# Antibody replacements at the surface of a DUF1330 protein

A phenylalanine on a helix marked this site on a DUF1330 domain-containing protein from Pseudomonadota, and the binder was an antibody Fv. Nothing here was measured: the structures were predicted, and a computational model judged each change in binding.

Target sequence: MSDKVYVIANFEISNSEEFRNYEKGFFGILKKHGGEFITFDDTPEKIEGEELKGRVAMWTFNSKNEFDSWYNDEEYQKLSKDHRHPNSVMHNLSVIKSLG

Starting binder: VH: EVQLVESGPALVKPTQTLTLTCSFSGFSLSFIQFILSWIRQPPGKALEWLALIEEIFGKDYITYSSSLKTRLTISKDTSKSQVVLTMTNMDPVDTATYYCARVTFGSVSDDEALELWGRGTLVTVSS VL: QPVLTQPPSASGTPGQRVTISCSGSSSIKGADGVSWYQQVPGTAPKLLIYGSNKRPSGVPDRFSGSKSATSASLAISGLQSEDEADYYCAAWESDDIYALVFGGGTKLTVL

Structure prediction before any mutation:
């Protein structure tokens, strides 16, 4: 059985030039914690239900503990505070269990 | 394993356009963040940075050396795992070994460096 | 144009500690984020130090980096004959412009 978790985010980007600074730093910190980026989509197609607003992105960690170590990382929190929070509106950031 | 290999002509004539290709394996250009740089080194002289291409979230960002920017063009071909540099109006002073190098993913921008280098290709511009 | 200044040469004997300096103008990010490269003649450069003081996997711990407000240094302790090479510092101009600047290089001779 897998301890793997998936992270799903849906957010709107309000200042793409400044948000680029968050994007540039994201992957190095993700790699530091063993995370793997899966995909993103800036224009997800609605089939049913409420329309997603803005970017949908997905990444994964080998366990919830590695997600926690990433999210609580001081460097990540600074990157997020400086560049993500002021330049985006987070609609959903969720951790999802893997079926294994 | 990740590898970078430069290819192109060993000899060009003055005024010709140089085309260099950096081919890589062990990773793909469809990688969400990708940063690659070109550097040259004239024989017996210092390293000189030329250009950089970054792809992040499907968008390309290109920076050229200010002294050479009117002569340089960089592009990428994701399907071939290649980055291409062209340099117009070659002159004997442009004789150098040309390198491509991958930039590290940094947790902060200060950590970015030329992590992986190709072996280089010597380009001689005849008189 | 920004300039990174290195001494053109340095020397030492086996077992000694040698330092190589790197200093830049105010338009460079200062001493933060300096990287160091070793180039053995006839080969491509190899990354030794990034982020001014961090060592990639596989680089011996006798190579170290440090910084002050306006300069960075590479130190090689326990100098070995195989350390004879050219050494380059590099730094990025600013966060808004991805332009890399190399120092002029330092030829290290092991006596």
């Amino acid at each position: 059985m897998s301890d793997k978790v998936y992270v799903i985010a849906n957010f709107e980007i309000s200042n793409s030039e400044e948000f680029r600074n968050y994007e540039k730093g994201f992957f190095g910190i993700l790699k530091k914690h063993g995370g793997e980026f899966i995909t993103f989509d800036d224009t997800p197609e609605k089939i049913e239900g409420e329309e997603l607003k803005g970017r949908v992105a997905m990444w994964t960690f080998n366990s919830k503990n590695e997600f926690d170590s990433w999210y609580n990382d001081e460097e990540y929190q600074k990157l997020s505070k400086d560049h993500r929070h002021p330049n985006s509106v987070m609609h959903n950031l969720s951790v999802i269990k893997s079926l294994g | 394993e990740v590898q970078l290999v430069e290819s192109g002509p060993a000899l060009v004539k003055p005024t010709q356009t140089l085309t260099l290709t950096c081919s890589f394996s062990g990773f793909s250009l469809s990688f969400i963040q990708f940063i690659l740089s070109w550097i040259r080194q004239p024989p017996g002289k210092a390293l000189e940075w030329l250009a950089l291409i970054e792809e992040i979230f499907g968008k390309d960002y290109i920076t050229y050396s200010s002294s050479l920017k009117t002569r340089l063009t960089i592009s990428k071909d994701t399907s071939k795992s290649q980055v291409v540099l062209t340099m117009t109006n070659m002159d004997p002073v442009d004789t150098a070994t040309y390198y491509c190098a991958r930039v590290t993913f940094g947790s902060v921008s200060d950590d970015e460096a030329l992590e992986l280098w190709g072996r280089g290709t010597l380009v001689t511009v005849s008189s | 144009q920004p300039v990174l200044t290195q001494p053109p040469s340095a020397s030492g004997t086996p077992g000694q500690r040698v330092t190589i300096s790197c200093s830049g103008s105010s338009s460079i990010k200062g001493a933060d984020g300096v990287s160091w490269y070793q180039q053995v003649p006839g080969t491509a450069p190899k990354l030794l130090i990034y982020g001014s003081n961090k060592r990639p996997s596989g680089v011996p711990d006798r190579f170290s980096g440090s910084k002050s407000a306006t300069s960075a240094s590479l130190a090689i302790s326990g100098l070995q004959s195989e350390d004879e090479a050219d050494y380059y510092c590099a730094a990025w101009e600013s966060d808004d412009i991805y332009a890399l600047v190399f120092g002029g290089g330092t030829k290290l001779t092991v006596l």

Binder residues carry VH or VL and are numbered sequentially along each chain, while residues without a prefix are the target's. The helical phenylalanine, F27, formed an aromatic patch with the strand residues F37 and F40, beside the charged R20, E23 and K24. Each mutant was made from the baseline, the best design up to that point.

## 1. VH I56L and VH F57Y

In CDR-H2, VH I56 lay against E23, K24 and F27, and VH F57 against the aromatic patch, E23 and R55. The mutant was predicted to engage the target less strongly than the baseline and was dropped. It could not be placed reliably, so crowding from the added hydroxyl or shifted branch is only a guess.

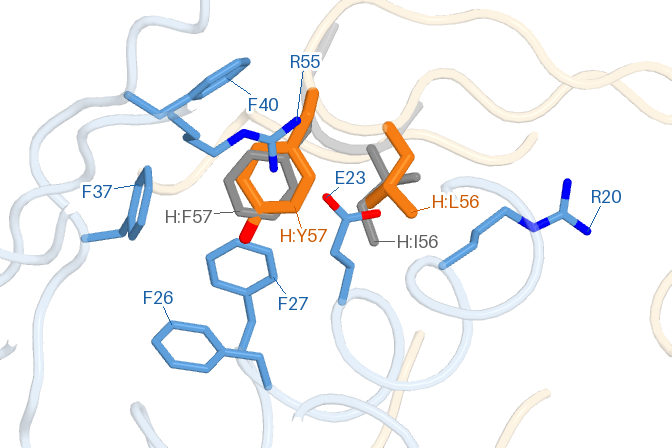
VH F57Y and VH I56L near F27, F37 and F40, with old side chains gray, new ones orange and target residues blue. Dashes in these pictures mark polar contacts in a single prediction; a bond that most other predictions lack is treated as absent in the text.

## 2. VH Q33V, VH F105Y and VH D110Y

VH Q33 in CDR-H1 touched F27; in CDR-H3, VH F105 grazed G28 and VH D110 had no lasting contact. In the model, these replacements left the binder better at binding, and the mutant became the baseline.

Valine kept F27, VH Y105 met K24 and F27, and VH Y110 stayed free. VH E54 gained a salt bridge to K24, VH I56 reached R20 and VH V108 reached E75, while VH I32 lost F40. More nonpolar cover for F27 may have helped, though no replacement was isolated.

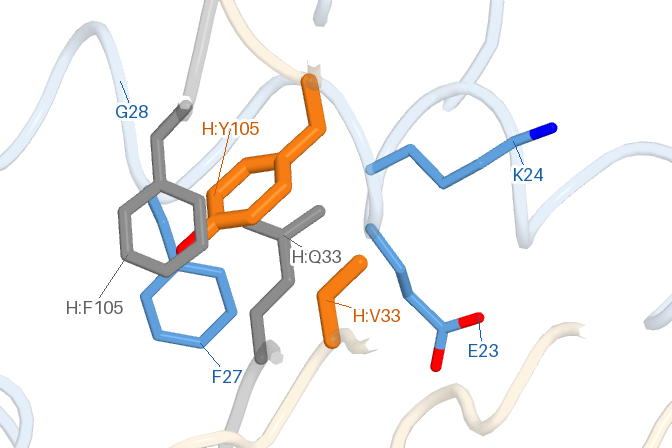
VH Q33V and VH F105Y beside E23, K24, F27 and G28.

## 3. VH T104I and VH V108L

VH T104 had no stable partner, and VH V108 rested on E75. The mutant was computed to bind about as well, so the baseline stayed. Isoleucine found no partner either, and leucine moved to L79, apparently trading one contact for another.

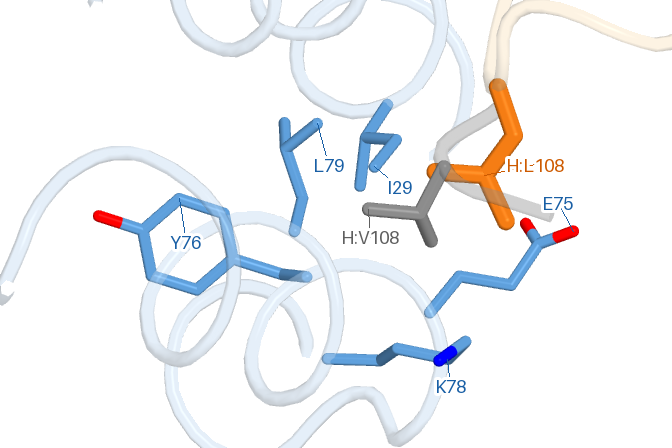
VH V108L near E75, K78 and L79.

## 4. VH Y61V and VH Y105R

VH Y61 lay along R20, and VH Y105 against K24 and F27. Predicted binding was severely compromised, and the pair was discarded. No dependable pose emerged. Valine may have been too short to cover R20, and arginine may have been repelled by K24.

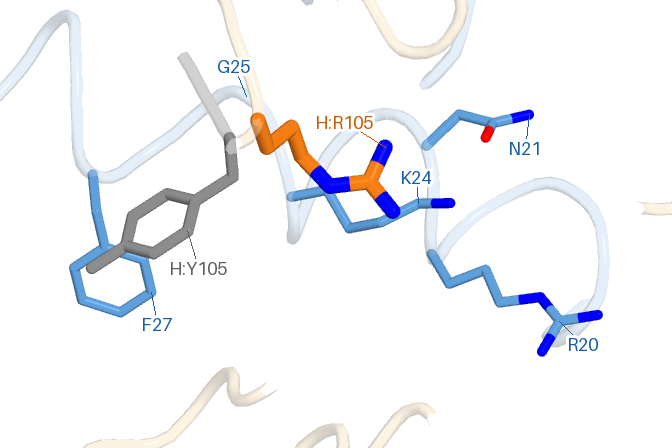
VH Y105R laid onto the baseline's pose near K24, G25 and F27.

## 5. VH F57M and VL Y98V

VH F57 sat on the aromatic patch, while VL Y98 in CDR-L3 brushed N21 and K24. The mutant was predicted to engage about as strongly as the baseline and was not kept. Methionine preserved all the ring's partners, suggesting that a flexible nonpolar chain could stand in for it. Valine made no regular contact, and VH V108 lost E75.

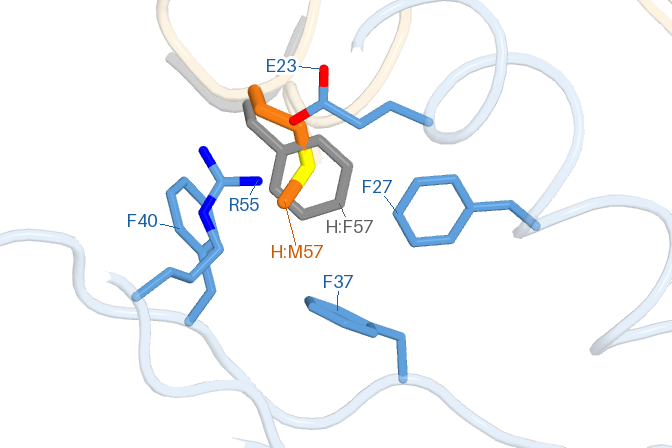
VH F57M among E23, F27, F37, F40 and R55.

## 6. VH E54M and VH F57Q

VH E54 formed salt bridges with R20 and K24, and VH F57 covered the patch. The model left this mutant far worse at binding, and the baseline stood. Its placement was uncertain, but methionine cannot form salt bridges, and a polar amide probably suited the phenylalanines poorly.

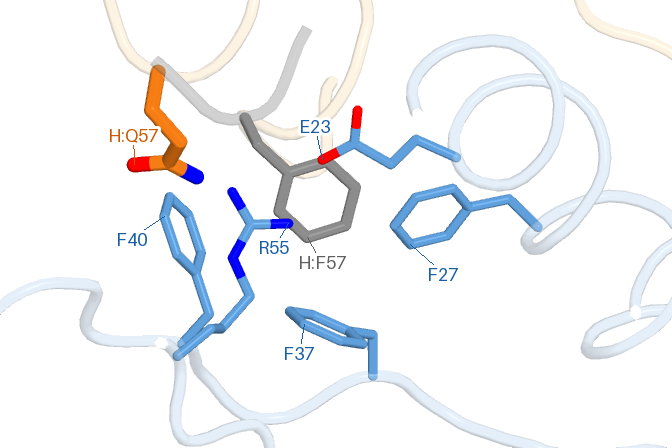
VH F57Q laid onto the baseline's pose near F27, F37 and F40.

## 7. VH V33H and VH F57R

Both old residues touched F27, with VH F57 spanning the rest of the patch. The mutant was predicted to bind far worse and was set aside. No trustworthy complex was obtained; burying charge and polarity against aromatic rings was a plausible cost.

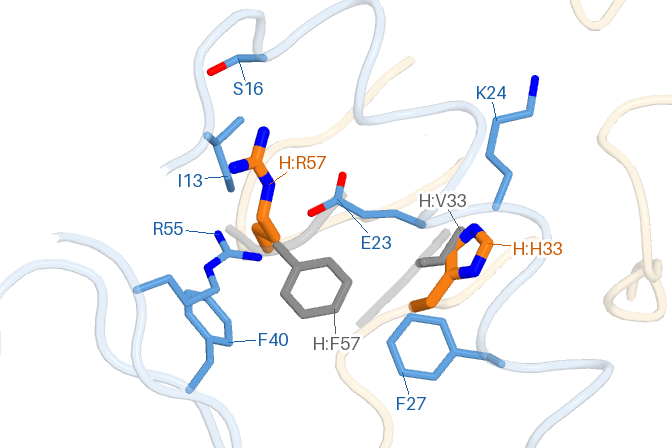
VH F57R and VH V33H near E23, K24, F27, F40 and R55.

## 8. VH S28D and VL I97G

Neither VH S28 in CDR-H1 nor VL I97 in CDR-L3 held a steady contact. Expected binding was essentially untouched, and the baseline remained. The new residues also stayed off the target, which probably explains the tolerance, although VH L29 picked up F27.

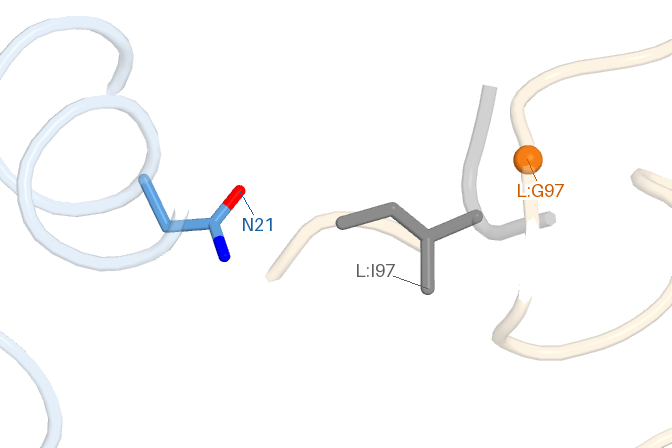
VL I97G near N21.

## 9. VH F57D and VH Y61E

These two rings had covered the aromatic patch and R20, respectively. The mutant was modelled as engaging far less strongly and was rejected. Its pose was unresolved. Glutamate could in principle pair with R20, but both rings were gone, and aspartate was probably costly to bury.

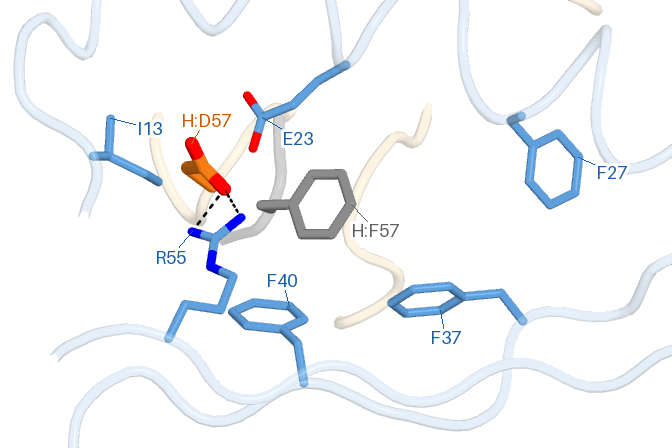
VH F57D near F27, F37, F40 and R55.

## 10. VH S107T, VH S109D and VL L100A

VH S107 skimmed I29 and E75, and the other two had no regular partners. In the model, the binder appeared no better or worse, and nothing was carried forward. Threonine met G28, aspartate grazed K78, and VH Y110 reached L79 and H83. These peripheral contacts apparently added little.

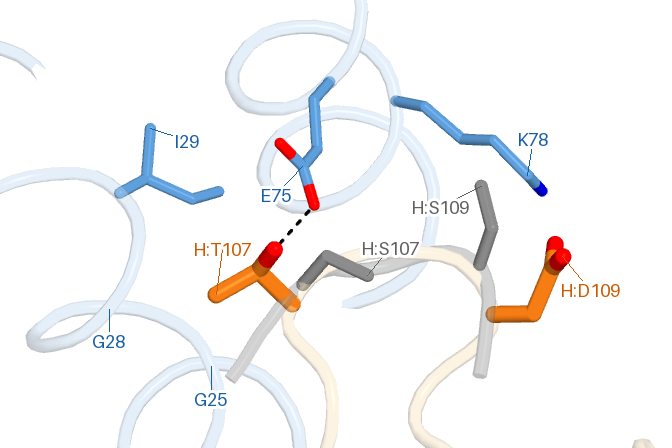
VH S107T and VH S109D near G28, I29, E75 and K78.

## 11. VH V33D and VH F57R

VH V33 and VH F57 both gave F27 nonpolar cover. The mutant was computed to bind far worse and was dropped. It had no reliable placement. Both charged groups would probably have had to shed water to occupy the patch.

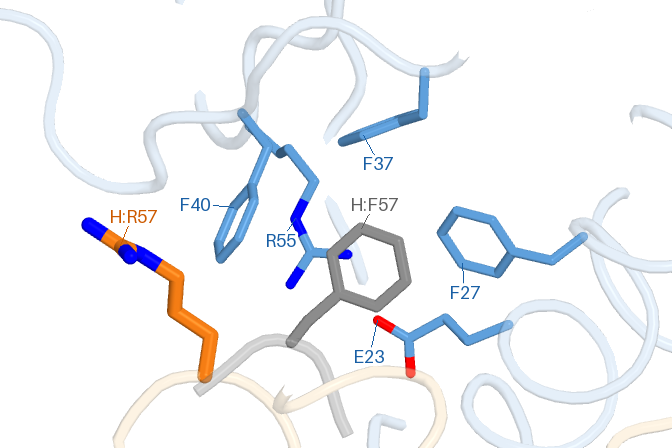
VH F57R laid onto the baseline's pose near F27, F40 and R55.

## 12. VH G58W and VH Y61Q

VH G58 had no steady partner, and VH Y61 leaned on R20. Predicted binding was compromised, so the baseline was retained. Yet tryptophan reached F40, glutamine touched and hydrogen-bonded to R20, and VH E54 and VH K59 gained backbone hydrogen bonds with R20. The contacts did not explain the decline.

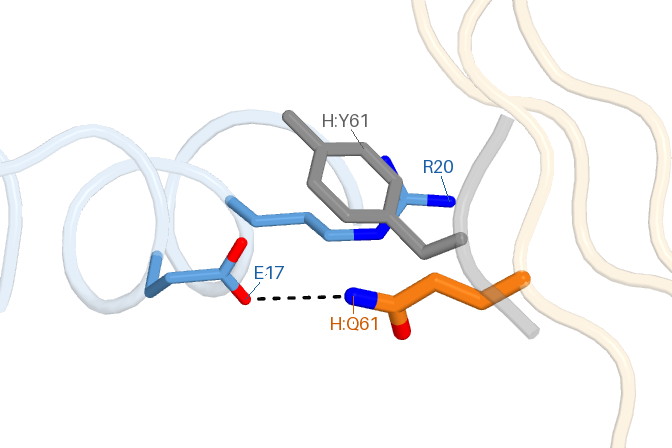
VH Y61Q beside E17 and R20.

## 13. VH Y61F, VH S107F and VH E112P

VH Y61 touched R20, VH S107 brushed I29 and E75, and VH E112 lay against K24 in a salt bridge. The mutant was predicted to engage far less strongly and was discarded. With no credible pose, the missing hydroxyl, added bulk, lost charge and proline's backbone constraint all remained possible causes.

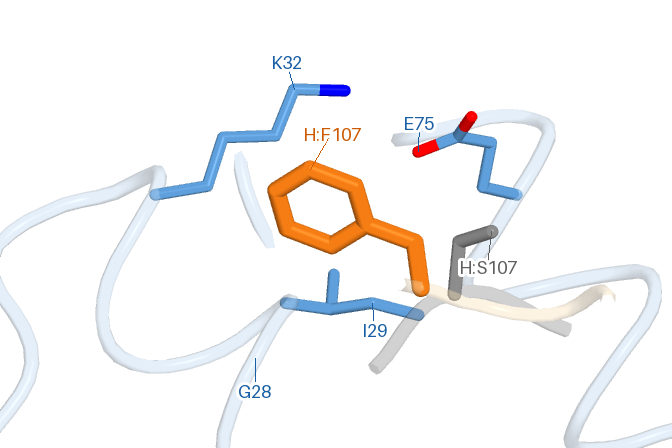
VH S107F near G28, I29, K32 and E75.

## 14. VH I35T, VH F57K and VH S107D

VH I35 touched K24, VH F57 occupied the patch, and VH S107 skimmed I29 and E75. The model left the binder far worse at binding, and the baseline held. Although the pose was uncertain, lysine among phenylalanines and aspartate near E75 were both plausible liabilities.

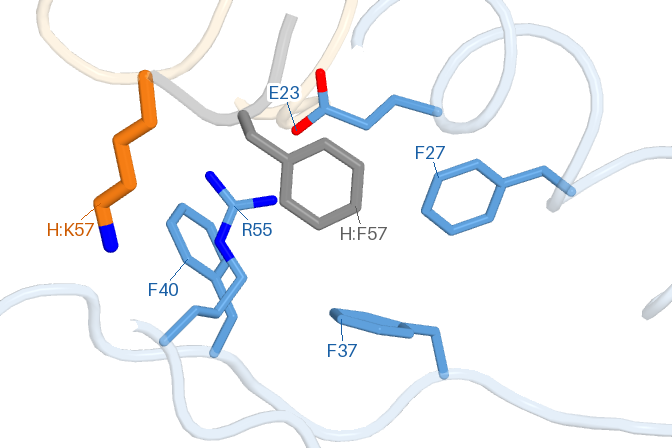
VH F57K laid onto the baseline's pose near F27, F37 and F40.

## 15. VH I32L and VH V108L

VH I32 in CDR-H1 touched F27 and F37, and VH V108 touched E75. The mutant was predicted to bind better and became the baseline. VH L32 added F40, spanning the whole patch, while VH L108 settled on K78. Since VH V108L had brought no gain in mutant 3, fuller cover of the patch was the likelier cause, though neither replacement was tested alone.

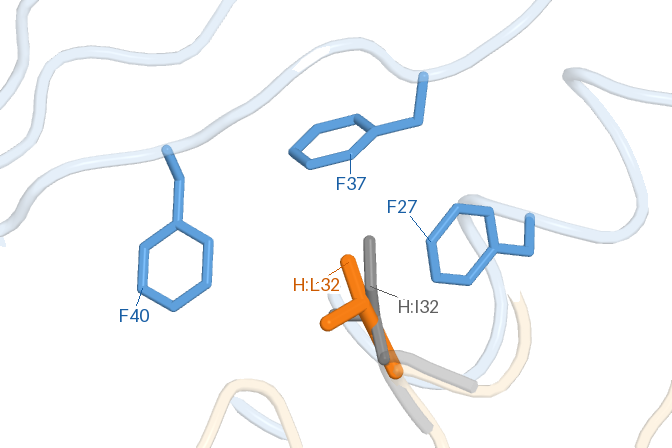
VH I32L beside F27, F37 and F40.

## 16. VH K59T, VH Y61A and VH Y110I

VH K59 grazed S16, VH Y61 rested on R20, and VH Y110 brushed K78. Computed binding was badly compromised, and the mutant was not kept. The binder could not be positioned with confidence. Losing the tyrosine over R20 was a reasonable suspect, as every mutant lacking it fared worse.

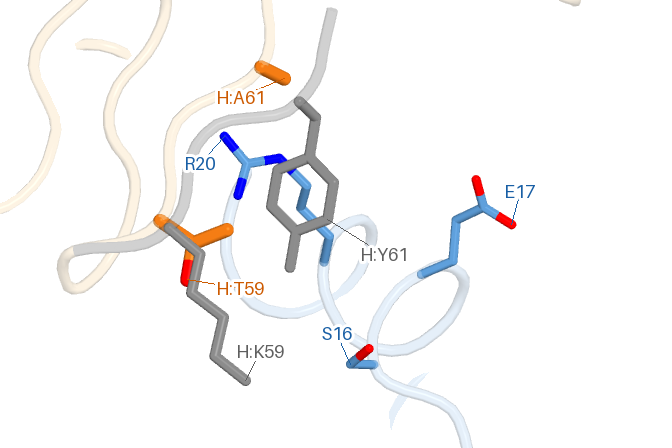
VH Y61A and VH K59T near S16, E17 and R20.

## 17. VH I35M and VH E55D

VH I35 in CDR-H1 touched K24, while VH E55 in CDR-H2 had no lasting contact. The mutant was predicted to engage more strongly and became the baseline. Methionine still touched K24 and aspartate stayed free, so the contacts did not explain the gain. A closer fit along the lysine's hydrocarbon stem was one possibility.

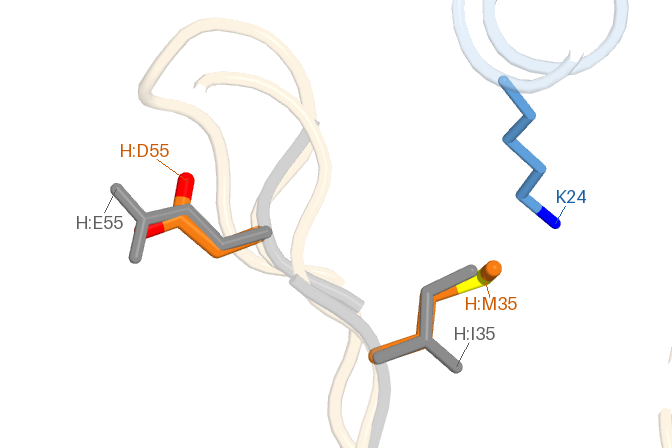
VH I35M and VH E55D with K24.

## 18. VH G106D, VL S94K and VL I97G

VH G106 lightly touched G25, and neither VL residue had a steady partner. In the model, binding appeared no better or worse, and the baseline stayed. None of the new residues held the target. VH S107 shifted from E75 to G25, and VH L108 moved onto E75, exchanging its packing against K78 for a backbone hydrogen bond. These shifts seemingly cancelled out.

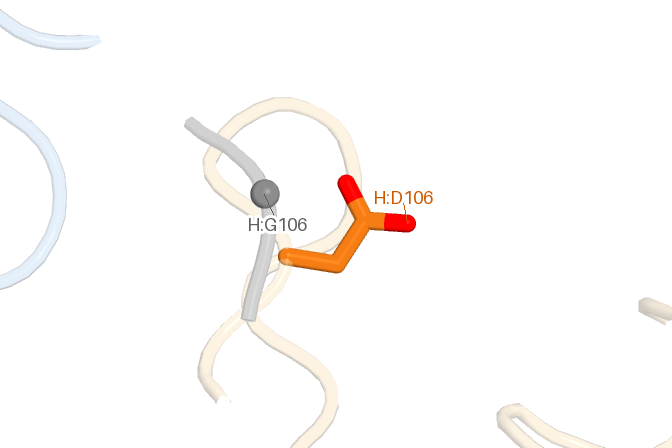
VH G106D, with no target residue close enough to draw.

## The final design and what the target wants

The best design was mutant 17, predicted to bind far better than the start, with moderate confidence in its interface. It carried the VH replacements I32L, Q33V, I35M, E55D, F105Y, V108L and D110Y.

Final binder: VH: EVQLVESGPALVKPTQTLTLTCSFSGFSLSFLVFMLSWIRQPPGKALEWLALIEDIFGKDYITYSSSLKTRLTISKDTSKSQVVLTMTNMDPVDTATYYCARVTYGSLSYDEALELWGRGTLVTVSS VL: QPVLTQPPSASGTPGQRVTISCSGSSSIKGADGVSWYQQVPGTAPKLLIYGSNKRPSGVPDRFSGSKSATSASLAISGLQSEDEADYYCAAWESDDIYALVFGGGTKLTVL

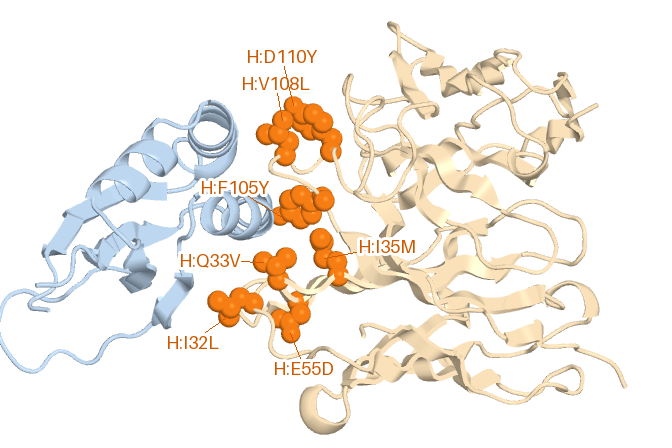
The final complex, with the target pale blue, the binder pale orange and side chains that differ from the start as orange spheres.

The predictions favored nonpolar cover for F27, F37 and F40, supplied by leucine at VH 32, valine at VH 33, and phenylalanine or methionine at VH 57. Around R20 and K24 they favored both charge pairing and packing. VH E54 and VH E112 provided salt bridges, while VH M35, VH I56, VH Y61 and VH Y105 lay against those long side chains.

At the edge, VH S107 hydrogen-bonded to E75 and VH L108 touched K78, but extra contacts there did not reliably help, and mutants with VL replacements changed little. The predictions argued most against polar or charged residues at VH 57, loss of the tyrosine at VH 61, and removal of the salt-bridging glutamates, although each of these was tested only alongside other replacements.